The starting design was a 93-residue minibinder that rested on its target, a carbohydrate-binding protein from a Clostridiaceae bacterium, through two helices and a loop rich in phenylalanine.

Target sequence: MKTINYEENGVKLSKKTIKVGDTVKLFYDGLLKKSGASQVKVHTGYNDEWEEADYIDMVPEGEAFVTEVTIKKHGYFNCAFVDPAGNWDNNSGANYSFKVTKPRSTSTKKTADKETKTTKTSKSTKTAAKKSAKSKKA

Starting binder sequence: QSFFFFFKGFKFKDMLKYQKQQLENFEKKQPDLSINYRPVNMFRYNLSQRLKSKEAKKYSDEEKKEGEEFLKELEKRLEELKKEIEEEEKEQQ

Predicted complex (target, then binder):
Amino acid sequence: MKTINYEENGVKLSKKTIKVGDTVKLFYDGLLKKSGASQVKVHTGYNDEWEEADYIDMVPEGEAFVTEVTIKKHGYFNCAFVDPAGNWDNNSGANYSFKVTKPRSTSTKKTADKETKTTKTSKSTKTAAKKSAKSKKA
Amino acid sequence: QSFFFFFKGFKFKDMLKYQKQQLENFEKKQPDLSINYRPVNMFRYNLSQRLKSKEAKKYSDEEKKEGEEFLKELEKRLEELKKEIEEEEKEQQ
Repeated sequence: MKTINYEENGVKLSKKTIKVGDTVKLFYDGLLKKSGASQVKVHTGYNDEWEEADYIDMVPEGEAFVTEVTIKKHGYFNCAFVDPAGNWDNNSGANYSFKVTKPRSTSTKKTADKETKTTKTSKSTKTAAKKSAKSKKA
Repeated sequence: QSFFFFFKGFKFKDMLKYQKQQLENFEKKQPDLSINYRPVNMFRYNLSQRLKSKEAKKYSDEEKKEGEEFLKELEKRLEELKKEIEEEEKEQQ
């Protein structure tokens, strides 16, 4: 089984499988850091349109730059990294993309796991509910 | 994909100054050829893209000339690094 792995580029998430509503750590120890950058921002977005686009300051932690990201959309989570001088590490133009699996069910599984703030995730799940309903026939 | 600057206050001259300083640091601190090649090539790529960008229309002639001269220096340095890597590989055959 093949999974998406950018660890040779110094890019990874704290979880191998991510889904809408997850909060994960994004680690960067790639070319910008190796070239001497003392600050890094990550540019994030979802799917081909880079929905919910954002620029997040990353914090040095050990041998990497780190930030937390809450996954907002089903499909693909994209990122690219930039230093203060405007150098980008964007995987040679392809960016770094991680598949986002189907959103958590809010109607069946969430009644068993209520501690997770399901109402706020339900807003995101409502946006993805058409896709969840399609995949579950629900 | 060419993303616009989001670190406000950094100008093209700051990019050139930064890359020049880091190249000097690489040559003094990191003698491993494979480690030096990739960061230098990333600088070359980014400088080349910046000079081809619409933003380059706003650069002065002096800035463009300095940028183009440094791009040639990066390309020359990369060719030298490539030759050194190839020679190392031959010695290990």

The structures were all computed, and every effect on binding is a judgement drawn from how a structure prediction model rated the interface, not a measurement.

The binder's loop lay over the target's Lys41, Tyr55, Val82 to Ala85 and Trp88. Its first helix reached target Ser35, Ala37, Ala85 and Asn87, while the second covered target Leu31, Leu32 and Ser35 and hydrogen-bonded to the backbone of Gly86 and Trp88. Each candidate was made from, and compared with, the best design so far, called the reference. Mutations always refer to the binder.

The first candidate combined F6P, F10Y and M42R. Binder Phe6 had packed on target Tyr55 and Trp88, Phe10 on target Pro84 and Ala85, and Met42 on target Leu31 and Leu32. Binding was predicted to diminish sharply, and the model could not place the binder reliably. Removing an aromatic ring and putting a charge against leucines were both plausible costs.

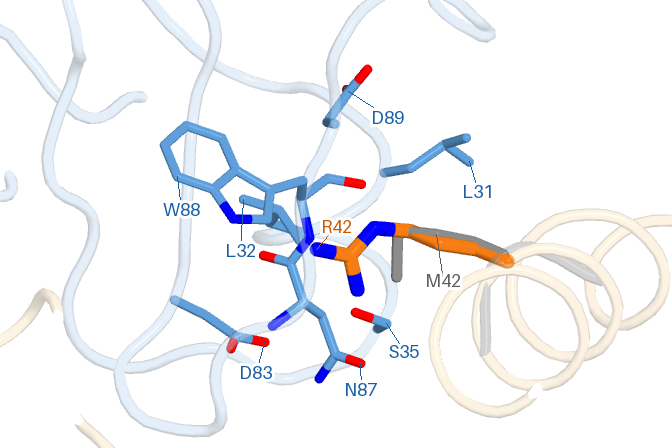
M42R near target Leu31, Leu32 and Asp89, with the old side chain gray, the new one orange and target residues blue. Each close-up shows one of several predicted models, with close polar atoms joined by dashes; only those that persist from model to model count as bonds in the text.

F5Y added a hydroxyl to binder Phe5, which had no lasting contact with the target. The result was a large predicted loss, with no dependable binding position. The contacts did not explain it.

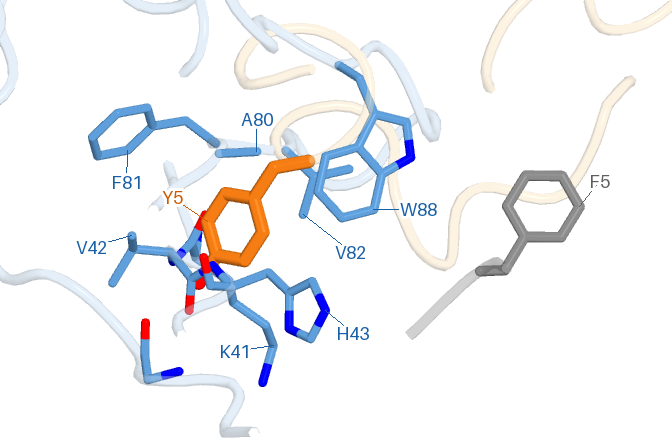
F5Y with target Lys41, His43, Val82 and Trp88.

F43M replaced a binder ring that lay against target Ser35 and Asn87. This candidate was predicted to bind far more weakly, and its placement was uncertain. A flexible methionine may have been a poor substitute for a broad, rigid face.

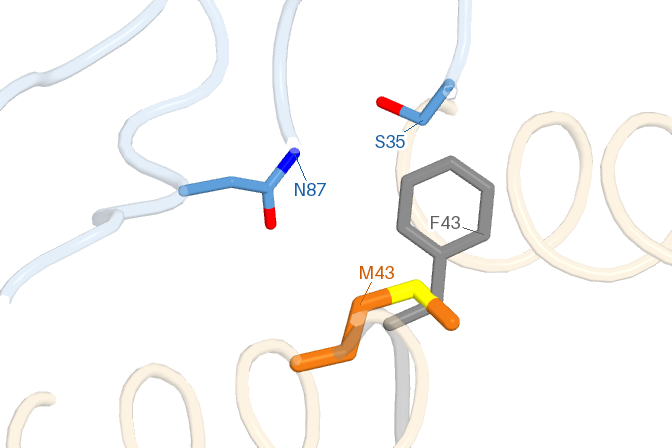
F43M beside target Ser35 and Asn87.

N46A shortened binder Asn46, which had packed on target Asn87 and hydrogen-bonded to the backbone of target Trp88. By the model, the candidate was much less likely to bind, and no clear arrangement emerged. Alanine has no side-chain amide, so the missing hydrogen bond was a likely cause.

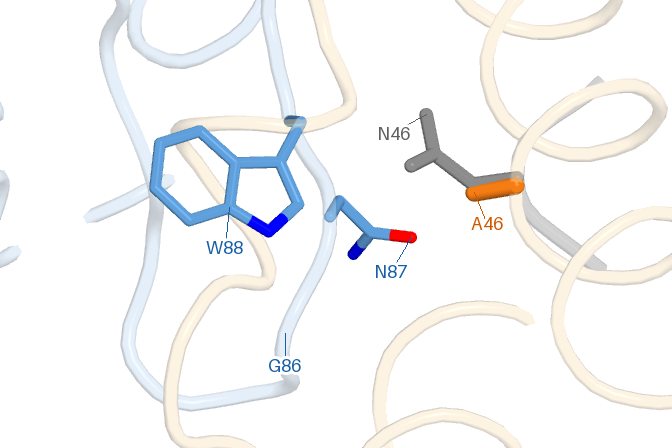
N46A with target Gly86, Asn87 and Trp88.

M15I, F26H and N46V came next. Binder Met15 had only grazed target Ala85 and Asn87, Phe26 had rested on target Ser35, and Asn46 had held the target's Trp88 backbone. Together they were predicted to diminish binding greatly, leaving the placement unresolved. Valine cannot replace the asparagine's hydrogen bond either, though the other mutations may have contributed.

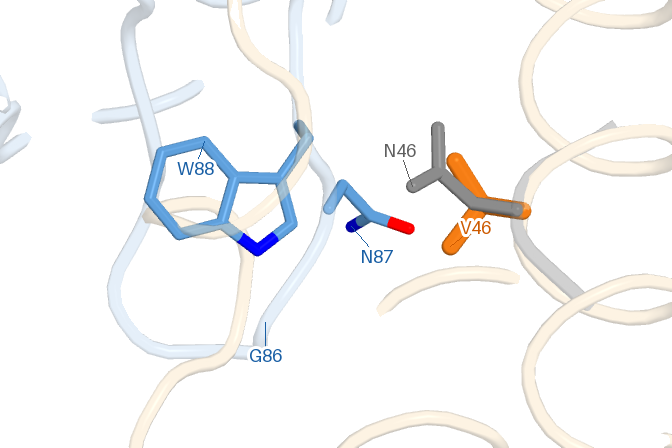
N46V beside target Gly86, Asn87 and Trp88.

Another candidate carried Y18M, R38H and Y45K. Binder Tyr18 had hydrogen-bonded to the target's Ala37 backbone and packed on its Ala85, Arg38 had lain along target Leu31, and Tyr45 had brushed target Asn90. A steep predicted loss followed, with no trustworthy complex. Losing the hydroxyl of Tyr18 or the reach of Arg38 could have mattered.

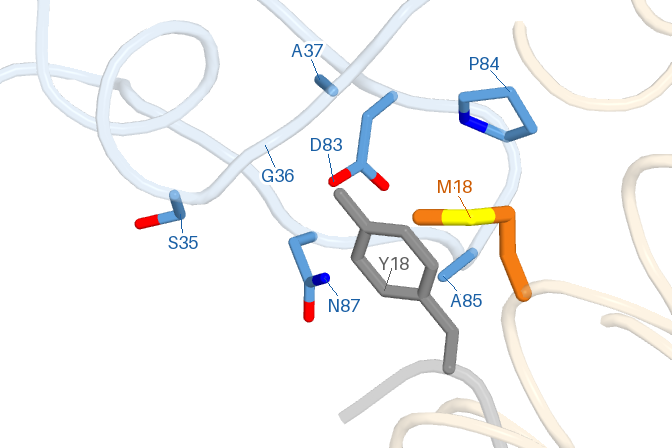
Y18M among target Ala37, Asp83 and Ala85.

R50H altered the binder arginine that hydrogen-bonded to the backbone of target Gly86. The candidate was predicted to bind much more weakly and found no settled position. Histidine was probably too short to reach the backbone in this region.

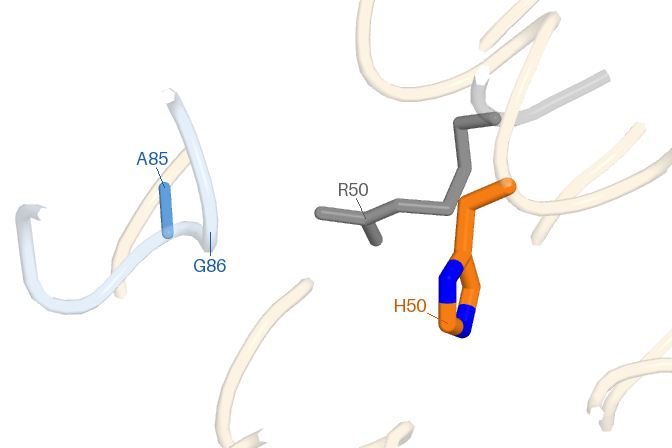
R50H near target Ala85 and Gly86.

M15F, P39L and M42L were then made together. Binder Met15 had skimmed target Ala85 and Asn87, Pro39 had sat on target Ser35, and Met42 on target Leu31 and Leu32. They were predicted to boost binding greatly, and this candidate became the reference. Phe15 now packed on target Ala85 and Asn87, Leu39 on target Leu31 and Ser35, and Leu42 on both target leucines and Asp89. Fuller nonpolar packing probably helped, and removing a proline may have steadied the helix, but no mutation could be credited alone.

The binder also shifted. Its Tyr18 gained target Asp83, Gln22 bonded to the target's Ser35 backbone, and Phe26 moved from target Ser35 to Lys34. Binder Phe6 left target Tyr55, and Arg50 exchanged the target's Gly86 backbone for that of Ala85.

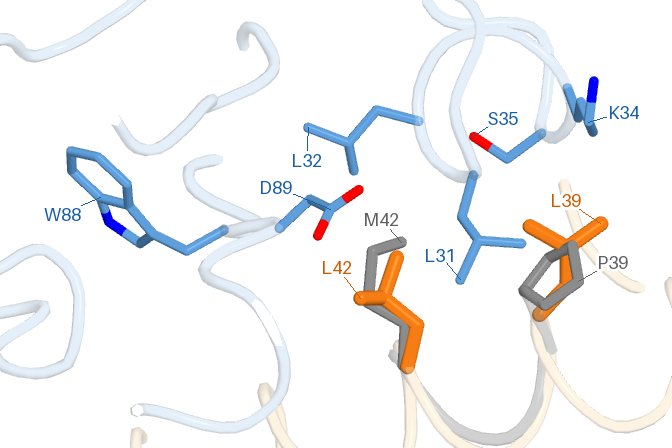
M42L and P39L with target Leu31, Leu32, Ser35 and Asp89.

On this reference came F3Y, L39D and R50D. Binder Phe3 now had no regular contact, Leu39 covered target Leu31 and Ser35, and Arg50 bonded to the target's Ala85 backbone. The model made binding far less likely and gave no firm placement. Aspartate would be expected to suit neither site, since it sets a charge against a leucine at one and cannot donate a hydrogen bond at the other.

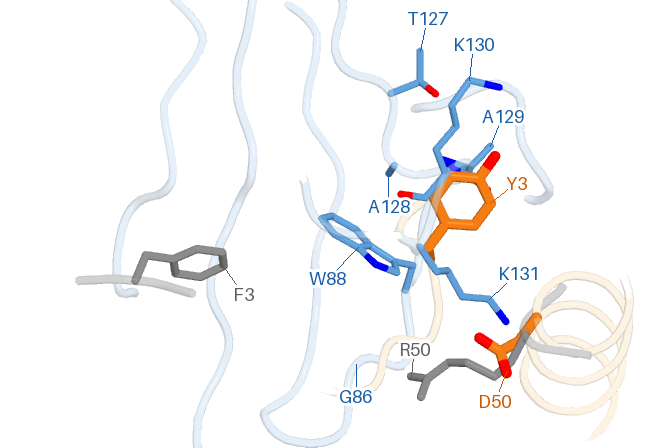
F3Y and R50D with target Gly86 and Trp88.

F5Y was tried again, with Q19H and F26W. Binder Phe5 lacked a stable contact, Gln19 hydrogen-bonded to target Asn87, and Phe26 packed on target Lys34. The set brought a large predicted loss. Tyr5 reached target Pro84, His19 kept the bond to target Asn87 and packed against it, and Trp26 lay on target Ser35. However, binder Phe7, Phe15 and Tyr18 lost their packing on target Pro84, Asn87 and Asp83, respectively. The new rings may have displaced useful contacts nearby.

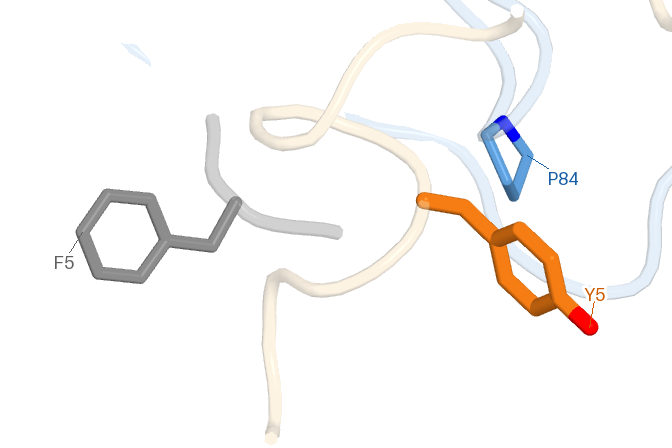
F5Y next to target Pro84.

The next mutations were F4I, F6P and N46F. Binder Phe4 had touched target Tyr55, Phe6 target Pro84, and Asn46 target Asn87 and Trp88, including the backbone hydrogen bond. Predicted binding fell a long way, and the binder could not be positioned with confidence. A bulky ring in place of the small amide was one suspect, and a proline constraining the loop was another.

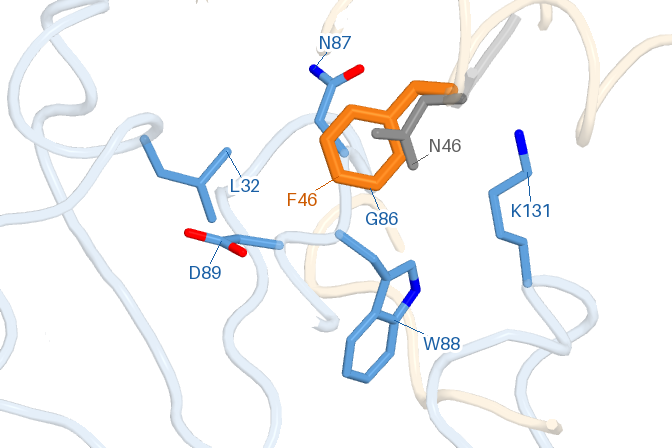
N46F among target Leu32, Asn87, Trp88 and Asp89.

Y18Q, L39R and N46V changed binder residues that had packed, respectively, on target Asp83 and Ala85, on Leu31 and Ser35, and on Asn87 and Trp88. The candidate was much less likely to bind, by the model, with no reliable arrangement. It had given up a ring, a nonpolar contact and the Asn46 hydrogen bond, and any of these might have been enough.

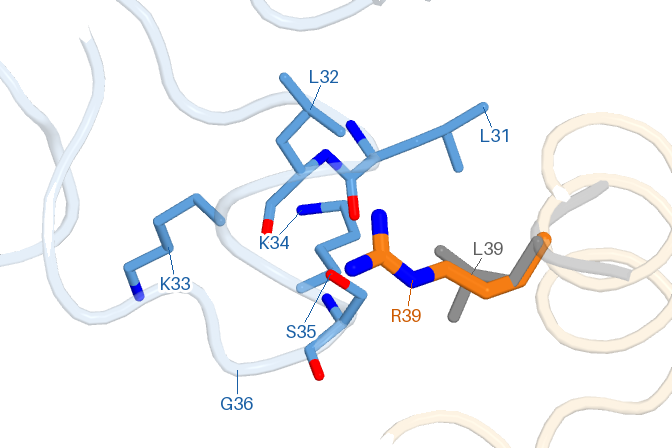
L39R near target Leu31, Lys34 and Ser35.

F4I, Q19K and R50K followed. Binder Phe4 had packed on target Tyr55, while Gln19 and Arg50 had hydrogen-bonded to target Asn87 and the Ala85 backbone. The combination was predicted to diminish binding markedly. Ile4 made no steady contact, Lys19 merely packed on target Asn87, and Lys50 just brushed target Gly86. Binder Tyr45 gained target Asn90, but Tyr18 lost target Asp83 and Phe43 lost target Asn87. Although lysine can donate hydrogen bonds, it preserved neither one here, which may account for the loss.

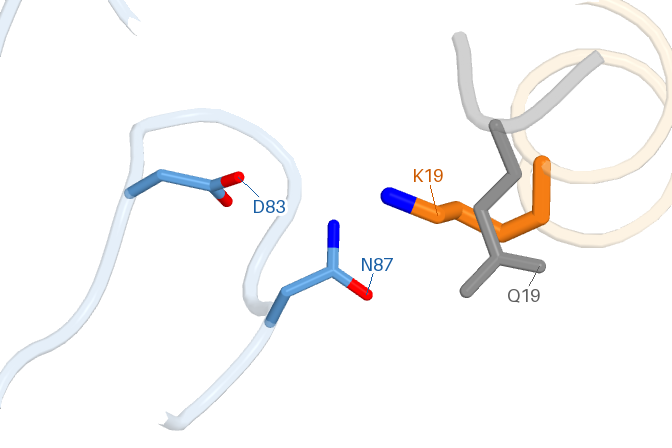
Q19K with target Asp83 and Asn87.

Then came F7Y, F10Y and Q22H. Binder Phe7 had packed on target Pro84, Phe10 on target Ala85, and Gln22 had bonded to the backbone of target Ser35 and Gly36. This candidate was predicted to bind more tightly and became the reference. Tyr7 had no consistent contact, Tyr10 stayed on target Ala85, and His22 kept the target Ser35 bond while packing on Gly36. A flat ring may suit the exposed backbone of a glycine, though the gain belonged to the whole set. Its inclusion of F10Y suggested that this mutation had not been the first candidate's main problem.

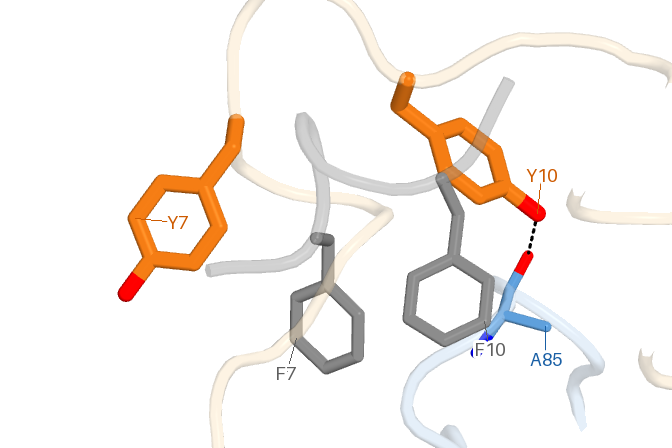
F7Y and F10Y with target Ala85.

S2D, F4Y and L39F were tested on that design. Binder Ser2 and Phe4 had no steady partners there, whereas Leu39 packed on target Leu31, Lys34 and Ser35. The outcome was a predicted loss. Asp2 and Tyr4 found no lasting partners, and Phe39 retained only target Ser35. Binder Phe6 gained target Asp83 and Pro84, and Tyr7 bonded to target Gln39, but His22 lost target Gly36 and Phe43 lost target Ser35. The ring at position 39 may have fitted less well than leucine.

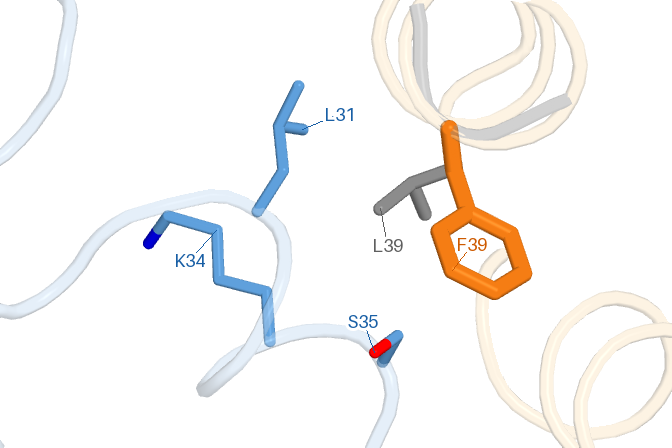
L39F beside target Leu31, Lys34 and Ser35.

F4Y was also made alone, on the same unengaged binder Phe4. Predicted binding was essentially unchanged, so the reference stayed. The backbone of Tyr4 hydrogen-bonded to target Tyr55, binder Tyr7 gained target Val82 and Gly86, and Phe43 lost target Ser35. New contacts thus did not guarantee a gain, and the previous loss more likely came from L39F or S2D.

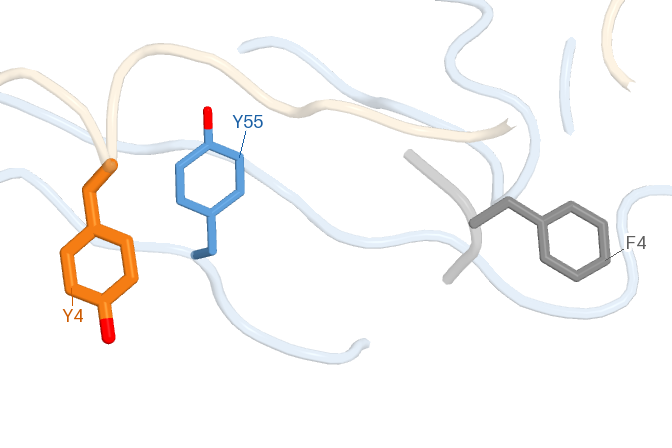
F4Y near target Tyr55.

F3V, F5L and Y18M each replaced an aromatic residue. Binder Phe3 had no stable partner, but Phe5 by now packed on target Gly86 and Trp88, and Tyr18 on target Asp83 and Ala85. The candidate was predicted to bind far more weakly. Val3 and Leu5 made no lasting contact, and Met18 kept only target Ala85, although binder His22 added packing on target Ser35. The rings at 5 and 18 probably supplied coverage that aliphatic chains could not.

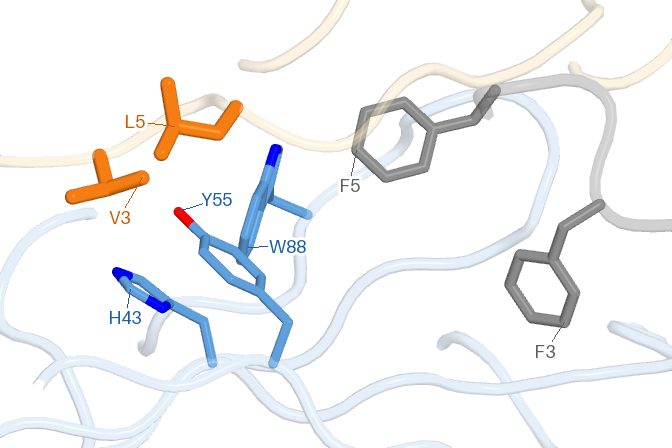
F3V and F5L with target His43, Tyr55 and Trp88.

Another set comprised F4S, R38F and L42W. Binder Phe4 had no regular contact, Arg38 bonded to the target's Glu8 backbone and packed on its Leu31, and Leu42 sat against target Leu31, Leu32 and Asp89. A large predicted loss resulted, and the placement became uncertain. Phenylalanine could not make the arginine's hydrogen bond, and tryptophan may have overfilled the leucine's site.

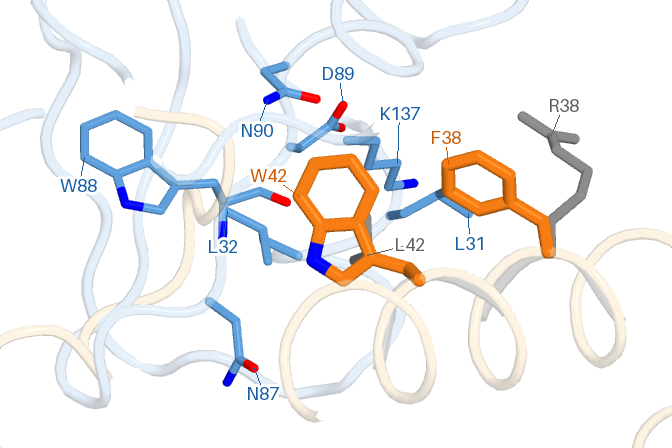
L42W and R38F with target Leu31, Leu32 and Asp89.

Y45E replaced binder Tyr45, which had only lightly touched target Asn90. It was predicted to boost binding and was kept. Glu45 hydrogen-bonded to target Ser92, and the binder shifted, with Phe4 packing on target Trp88 and Tyr7 on target Val82 and Gly86. A carboxylate is a good acceptor for a serine hydroxyl, so exchanging a barely used ring for that bond was a likely source of the gain.

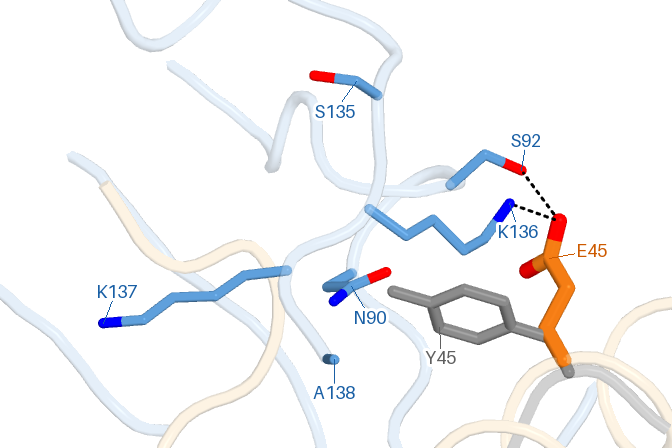
Y45E near target Asn90 and Ser92.

That candidate was the best overall. It carried F7Y, F10Y, M15F, Q22H, P39L, M42L and Y45E, had a confidently modelled interface, and was predicted to bind far more tightly than the starting design.

Final binder sequence: QSFFFFYKGYKFKDFLKYQKQHLENFEKKQPDLSINYRLVNLFRENLSQRLKSKEAKKYSDEEKKEGEEFLKELEKRLEELKKEIEEEEKEQQ

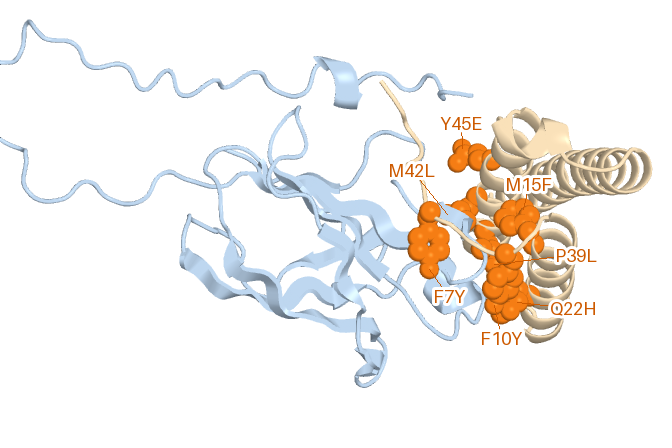
The final complex, with the target pale blue, the binder pale orange and side chains that differ from the start as orange spheres.

For this target, the predictions favored aromatic binder residues across the surface from Val82 to Trp88. Phe4, Phe5 and Tyr7 gathered around target Trp88, while Tyr10, Phe15 and Tyr18 covered target Ala85, and Phe43 lay on target Asn87. Against target Leu31, they favored medium-sized nonpolar side chains, namely leucines at binder positions 39 and 42, with Phe26 nearby on target Lys34.

They also favored well-placed hydrogen bonds: binder Asn46 to the target's Trp88 backbone, Gln19 to its Asn87, Glu45 to its Ser92, and His22 and Arg38 to the backbone of its Ser35 and Glu8. Arg50 appeared worth keeping, although it was not among the final contacts. Single mutations gave the clearest support for Phe5, Phe43, Glu45, Asn46 and Arg50, while the other preferences rested on combinations and modelled contacts. The predictions argued against replacing Asn46, altering Phe5, removing the rings at 18 or 43, and putting charged or bulky side chains at 39 or 42.